# An antibody Fv against a caspase-1-A-like protein

The starting design was an antibody Fv modelled against a largely helical caspase-1-A-like sequence from Acipenseroidei. All structures and binding changes here were computed, not observed in experiments.

Target: MYLFSHAVFFSVCRSSQPPVQRLMAMRKDFIEGVNVSVIGSLLDDLLQIRVLNDSEVEAVKQGETCTSAKARNLIDMVRKKGSEASKALLSKLEKRDPMFYKSLETV

Starting design: VH: EVQLQESGPSLVKPSQTLSLTCSVTGVSVTIYGWNWIRKFPGNKFEYMGYIGFSGKTTYNPSLKSRISFTRDTSKNQFYLKLNSVTTEDTATYYCAILKKGIWGAGTTVTVSS VL: DVVMTQSPVSLPVSLGDQASISCRSSQSLLFSNGFNMLHWFLQKPGQSPKLLIYKASNRASGVPDRFSGSGSGTDFTFKISRVEAEDLGVYFCFQTLHNPITFGGGTKLEIK

Structure prediction before any mutation:
Amino acid sequence: MYLFSHAVFFSVCRSSQPPVQRLMAMRKDFIEGVNVSVIGSLLDDLLQIRVLNDSEVEAVKQGETCTSAKARNLIDMVRKKGSEASKALLSKLEKRDPMFYKSLETV
Amino acid sequence: EVQLQESGPSLVKPSQTLSLTCSVTGVSVTIYGWNWIRKFPGNKFEYMGYIGFSGKTTYNPSLKSRISFTRDTSKNQFYLKLNSVTTEDTATYYCAILKKGIWGAGTTVTVSS
Amino acid sequence: DVVMTQSPVSLPVSLGDQASISCRSSQSLLFSNGFNMLHWFLQKPGQSPKLLIYKASNRASGVPDRFSGSGSGTDFTFKISRVEAEDLGVYFCFQTLHNPITFGGGTKLEIK
């Protein structure tokens, strides 16, 4: 193989990191079960640590009409930001609603 | 696609430590919370506890002094140790992802002299 | 521990009959998000448990619509609208709100 046998094109796929995969595994239950007050607290926490910016927080708060849509927007936005953002959401969720967090780990 | 299989001794003597392995295929052991449940003779189920996807453990208070869970991410396995067993620990032991309704086939352990 | 009480212990039926199983808990299973953390599974002889109903009324994937669940708080009901031979076995309720998770004593569904 000429030039093509000397060159190997690598596609570096950003494969799922454990925190990202954990958010995906809990996604349905999070959307269905998180309450709106916890979403508000999570948004405040994630803004403070700069995982989210003001525009992103506003998109969740004001751009969605129901709790499940807010939850969907939040978890999808955070998991798409990668491993550190996903880890932060998991940590803040555990502090803000430990019983709900436990339910996401087990059932 | 996800499968769980329990393995370990079928017979353990009183006062010894029961050690069981749950082998996981189809998903990484780090993605879900993993549960141990046992079924006593007479159709009585008892929840033993879980090891969460971060590695944090939660145990049934009735077993807390005798039980420990660990996992090995390289082998994709998680483990149960139950110390100081008695004949009352005779049961079928299951590992499970309760939220997905996925259980192993179970392994029967008899504690007898 | 939260005590889960199932009735009846044994439920003989003819094929095609409706079956109804009760589960009562010693504490409320209603979580702050509005869901009842009460679930039902079936175990047939020699087989692994099979989840049927979760959060009181939701059918698990692949479970026929003849299976249903209802109830709230401390009182829950599981129903099979038309019993088939493959439905025979022991049905259990269990709760996941309170630690430790606890199970009912089982209801054996069997042919008259």

Numbering runs sequentially along each chain. Binder residues are marked VH or VL, and the rest belong to the target.

The VH loops lay across the helix bearing Q21, R22 and A25 and the C-terminal stretch from Y101 to V107. VL CDR-L1 covered E32, G33, M99 and F100. VH K99 and VL K55 formed salt bridges with D29, and VH K56 with E94. Each round was compared with the baseline, the best design up to then.

## The heavy-chain loops and the C-terminal stretch

Round 1 combined VH T58→S + VH L98→R. VH T58 had grazed K102, and VH L98 had rested against V107. The pair was predicted to destabilize the complex severely, and no reliable pose emerged. A charge beside the nonpolar V107 may have been costly, but the swaps were not tested separately.

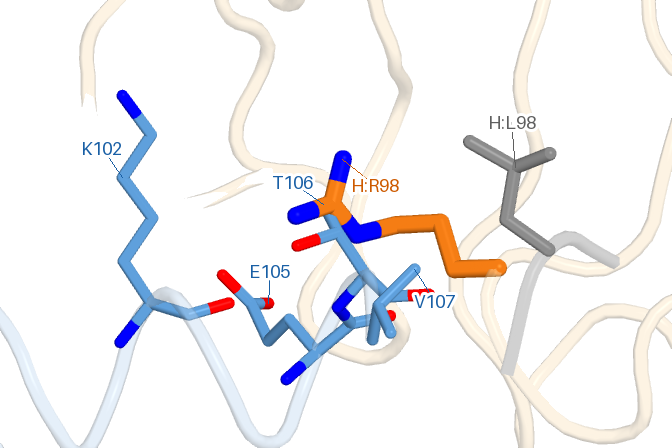
VH L98→R overlaid on the earlier pose near K102 and E105–V107, with the old side chain gray, the new one orange and target residues blue. Here and below, any dashes link polar atoms that lie close in one sampled model; the text counts only contacts that most of the models share.

Round 2 made VH F53→N + VH S54→T. The VH F53 ring had sat among R22, M26, L90, Y101 and E105, while VH S54 brushed R22 and E105. Predicted binding appeared badly compromised. The placement became uncertain, plausibly because a small amide could not replace the ring's nonpolar surface.

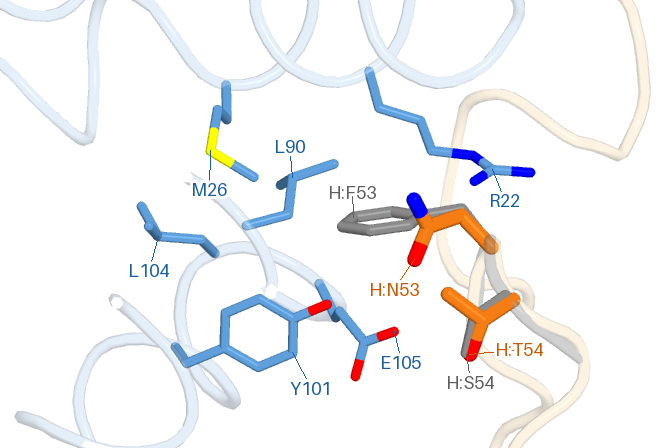
VH F53→N + VH S54→T overlaid on the earlier pose near R22, M26, Y101 and E105.

Round 3 tried VH F53→H alone at the same site. Predicted recognition was far poorer than in the baseline, again without a dependable pose. Histidine is smaller and more polar than phenylalanine, so a ring alone seemed insufficient.

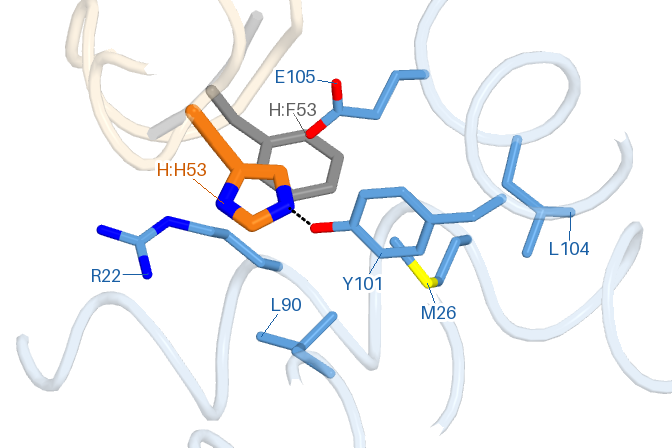
VH F53→H near R22, M26, L90, Y101 and E105.

## CDR-L1 and its heavy-chain neighbours

Round 4 paired VH K99→F + VL N33→S. Besides bridging to D29, VH K99 had hydrogen-bonded to the L104 and T106 backbones and touched V107. VL N33 had bonded to the G33 backbone. For predicted binding, the pair was strongly detrimental. No trustworthy pose remained, and the loss of the charge facing D29 was one likely cause.

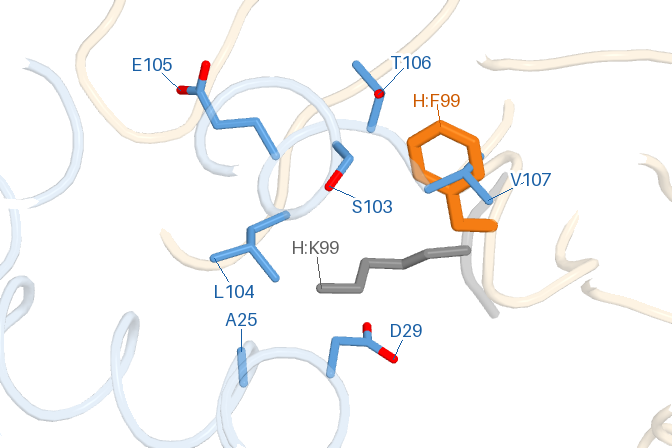
VH K99→F overlaid on the earlier pose near D29 and L104–V107.

Round 5 tested VH Y50→F + VL N33→R. VH Y50 had lain against K102, E105 and T106, hydrogen-bonding to E105, and VL N33 had held G33. The computed result was roughly neutral, so the baseline stayed. VL R33 bonded to S68 and the backbones of I31, E32 and V34. However, VH F50 lacked the hydroxyl bond, and VH K99 lost its bond to T106. Gains and losses may have cancelled.

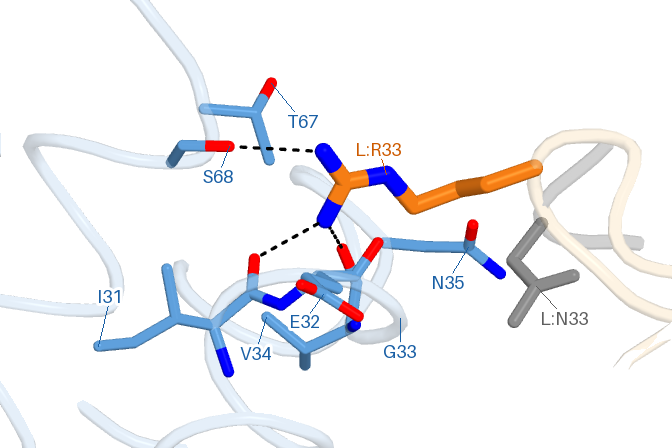
VL N33→R near I31–N35, T67 and S68.

Round 6 introduced VL S32→Q + VL F35→L. VL S32 had made no lasting contact, and VL F35 had leaned on E32. The predicted hold became much tighter, and both swaps entered the baseline. VL Q32 bonded to D97 and the G33 backbone and packed against F100, while VL L35 only skimmed E32 and G33. Elsewhere, VH S54 gained a bond to E105 as VH Y50 lost one. Glutamine's longer polar reach probably helped, though neither swap was isolated.

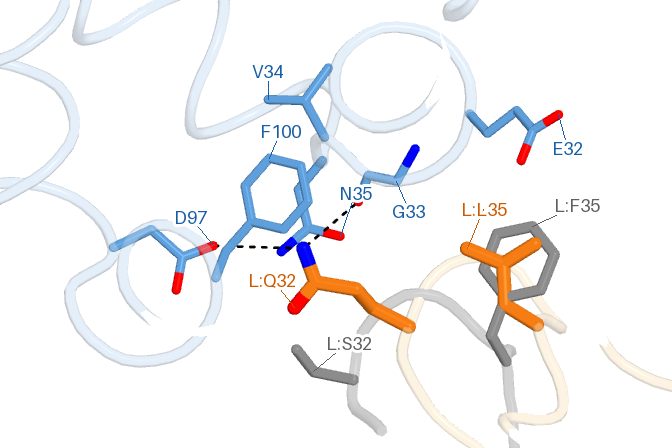
VL S32→Q + VL F35→L near E32, G33, D97 and F100.

Round 7 applied VH S54→K + VL F31→R. VH S54 had hydrogen-bonded to E105, and VL F31 had packed against F100. The model predicted a greatly destabilized complex and could not place the binder with confidence. Long, charged side chains may have suited neither the short polar link nor the aromatic contact.

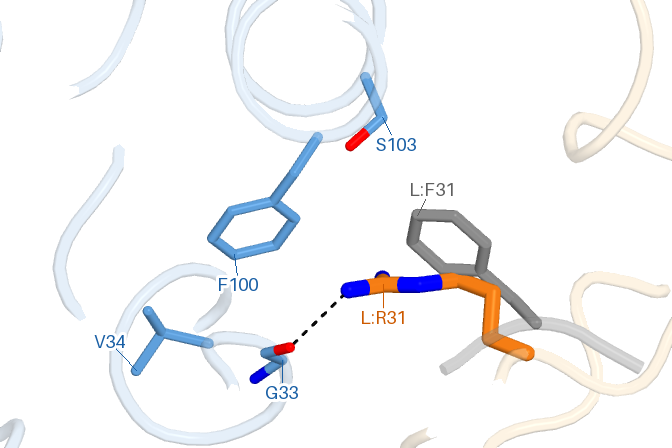
VL F31→R near G33, V34, F100 and S103.

Round 8 made only VL F31→Y, adding a hydroxyl to the ring against F100. In the model, binding appeared sharply compromised. VL Y31 touched M99 and F100 and bonded to D97 and the F100 backbone. Yet VL Q32 lost its grip on G33 and F100, and VL N33 its bond to the E32 backbone. The new bonds seemed to come at the expense of the neighbours.

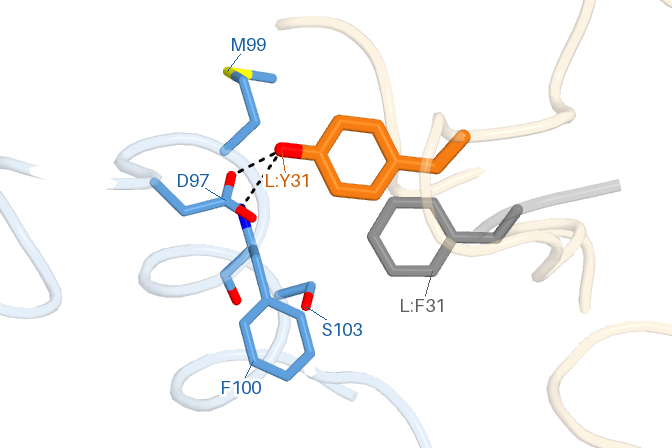
VL F31→Y near D97, M99, F100 and S103.

## CDR-H1, CDR-H2 and the flanking contacts

Round 9 combined VH Y32→L + VH F53→R. VH Y32 had covered A25, and VH F53 had contacted R22, M26, Y101 and E105. Modelled recognition fell far below the baseline, with no settled pose. Arginine may have been repelled by R22, although two aromatic rings were lost at once.

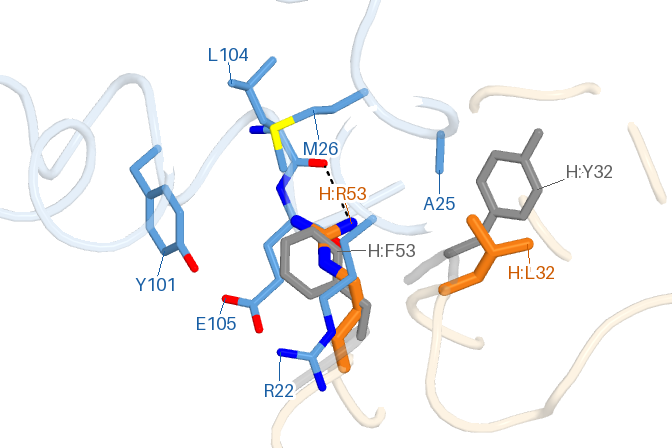
VH Y32→L + VH F53→R near R22, A25, M26, Y101 and E105.

Round 10 tested VH Y50→T, where the tyrosine by then packed only against T106. The swap was predicted to be beneficial and was carried forward. VH T50 kept that contact, and VH N35 gained a bond to the T106 backbone, while VH G33 lost its backbone bond with E105. The smaller side chain may have let the target's tail settle toward VH N35.

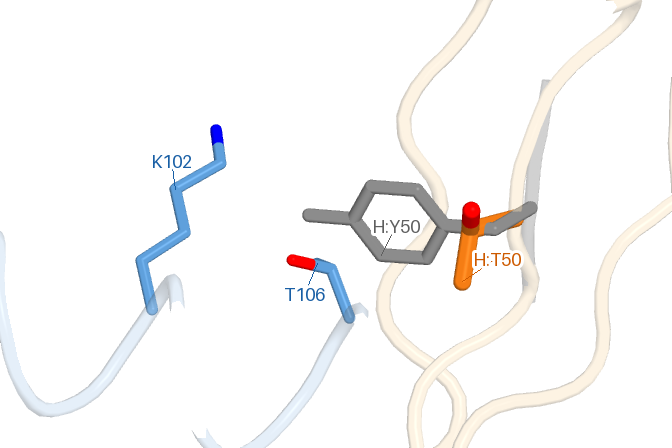
VH Y50→T near K102 and T106.

Round 11 paired VH G33→L + VL L35→I. The glycine had lightly touched E105, and the leucine had come to rest on E32. The prediction was a major setback, leaving no credible pose. A side chain in place of glycine could have crowded the target's tail, but the isoleucine may also have contributed.

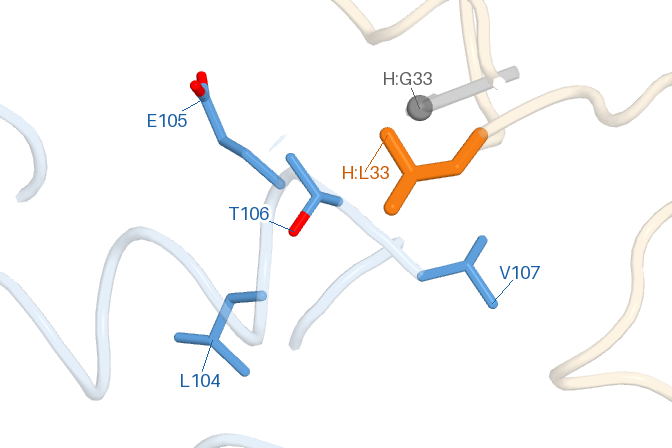
VH G33→L near L104–V107.

Round 12 made VH T58→E + VL L35→T. VH T58 had grazed K102 and T106, and VL L35 had contacted E32. The computed hold was much looser. VH E58 formed a salt bridge with K102, but VL T35 made no stable contact, and the backbone bonds from VH N35 to T106, VL Q32 to G33 and VL N33 to V34 disappeared. One ion pair apparently could not offset these losses.

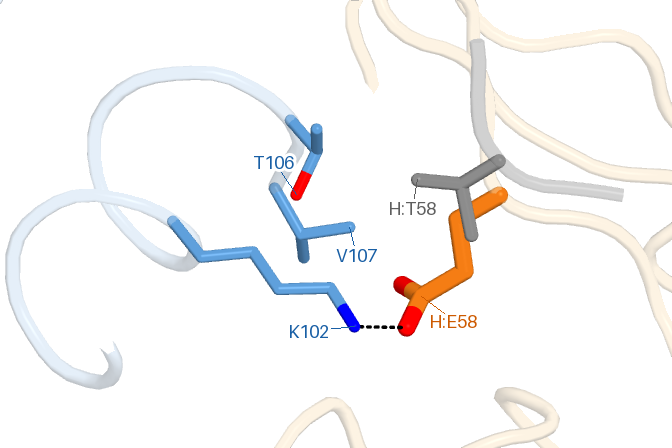
VH T58→E near K102, T106 and V107.

Round 13 tried VH N35→E + VH S54→R, replacing residues bonded to the T106 backbone and to E105, respectively. The pair was expected to destabilize the complex heavily, and the pose was unresolved. Glutamate cannot donate a hydrogen bond as asparagine does, and arginine may have been too bulky for the serine's place.

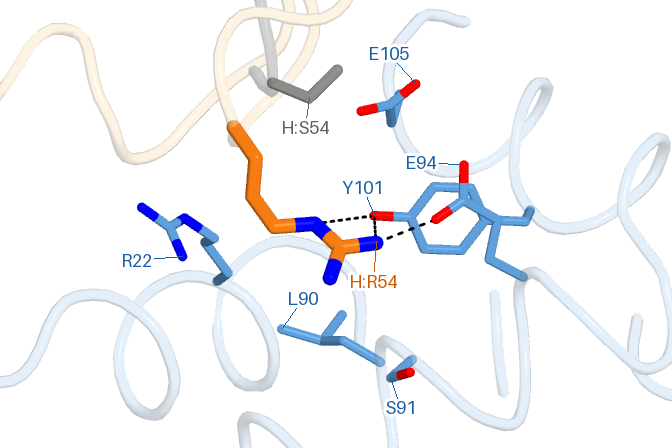
VH S54→R near R22, E94, Y101 and E105.

## The rim from M99 to V107

Round 14 combined VH L98→F + VL F31→V. VH L98 had only brushed V107, while VL F31 lay against F100. Binding appeared greatly weakened in the prediction. VH F98 packed on V107, but VL V31 lost steady contact, and the bonds from VH N35 to T106 and VL Q32 to G33 vanished. Valine was probably too short to reach F100.

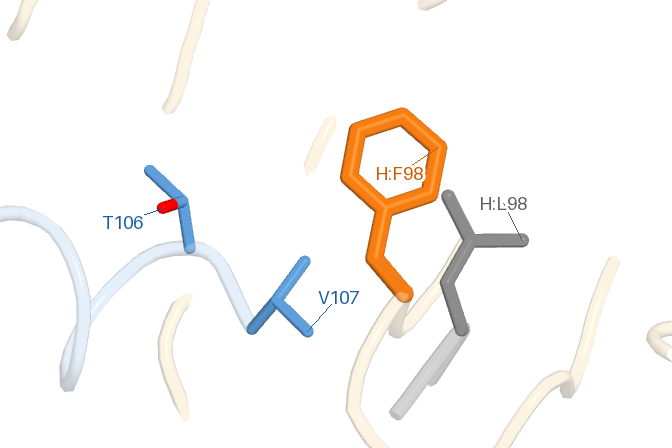
VH L98→F near T106 and V107.

Round 15 introduced VH T58→F + VL N33→R. VH T58 had skimmed K102 and T106, and VL N33 had bonded to the backbones of E32, G33 and V34. Predicted recognition improved, and both swaps joined the baseline. VH F58 packed against K102, E105 and T106. VL R33 reached T67 and bonded to S68 and the I31, E32 and V34 backbones, as suits a long side chain rich in hydrogen-bond donors. Since it had also featured in a neutral pair, its own share remained uncertain.

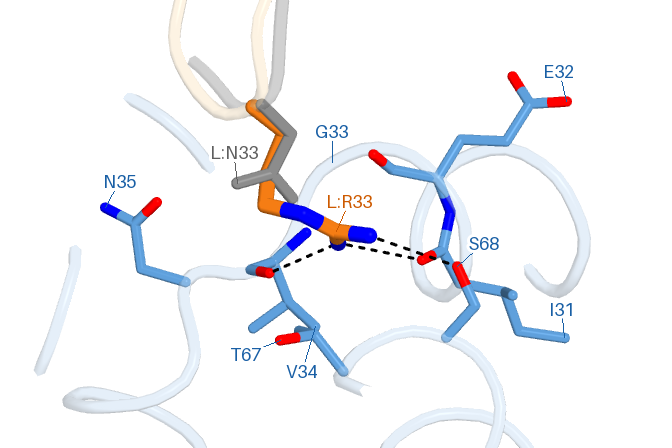
VL N33→R near I31–N35, T67 and S68.

Round 16 tested VL L97→Y. The leucine, initially against M99, no longer had a consistent partner. For computed binding, the swap was about neutral and was not kept. Tyrosine found no partner either, suggesting that the position contributed little.

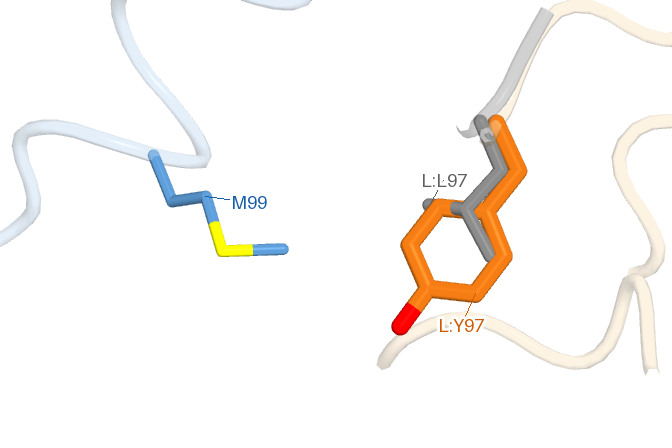
VL L97→Y near M99.

Round 17 made VH F53→Y + VH K56→Y. VH F53 had packed among R22, M26, Y101 and E105, and VH K56 had paired with E94. The modelled result was a large setback. VH Y53 kept R22 and E105 but lost M26 and Y101, and VH Y56 made no lasting contact. Bonds from VH N35 to T106 and VL Q32 to D97 also went. Both the added hydroxyl and the missing salt bridge could have mattered.

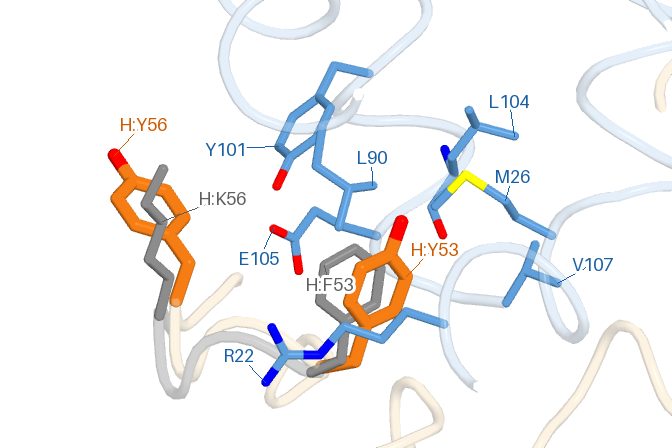
VH F53→Y + VH K56→Y near R22, M26, Y101 and E105.

## The resulting interface

The best design came from round 15 and carried VH Y50→T + VH T58→F + VL S32→Q + VL N33→R + VL F35→L. It was confidently posed and predicted to bind far better than the start.

Final design: VH: EVQLQESGPSLVKPSQTLSLTCSVTGVSVTIYGWNWIRKFPGNKFEYMGTIGFSGKTFYNPSLKSRISFTRDTSKNQFYLKLNSVTTEDTATYYCAILKKGIWGAGTTVTVSS VL: DVVMTQSPVSLPVSLGDQASISCRSSQSLLFQRGLNMLHWFLQKPGQSPKLLIYKASNRASGVPDRFSGSGSGTDFTFKISRVEAEDLGVYFCFQTLHNPITFGGGTKLEIK

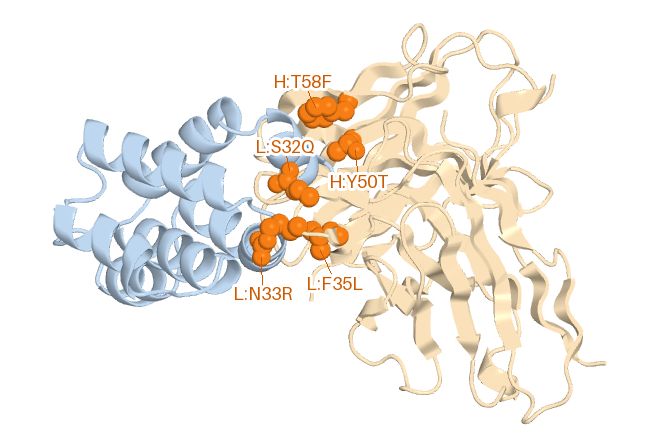
The whole final complex, with the target pale blue, the binder pale orange and side chains that differ from the start as orange spheres.

The predictions favored phenylalanine at VH 53, among R22, M26, Y101 and E105, and at VL 31, against F100. Even conservative single swaps at these sites were costly. Along the target's tail, they favored a compact VH T50, an aromatic VH F58, and short polar side chains at VH N35 and VH S54. In CDR-L1, they favored the long hydrogen-bond donors VL Q32 and VL R33, facing D97, S68 and the I31–V34 backbone. Lysines at VH 99, VH 56 and VL 55 complemented the acidic D29, E94 and E32 in the best model.

The predictions argued against more polar replacements for VH F53 and VL F31. On the weaker evidence of paired swaps, they also disfavored bulk at VH 33 or VH 54, removal of the VH lysines, and new contacts gained at the cost of existing backbone hydrogen bonds.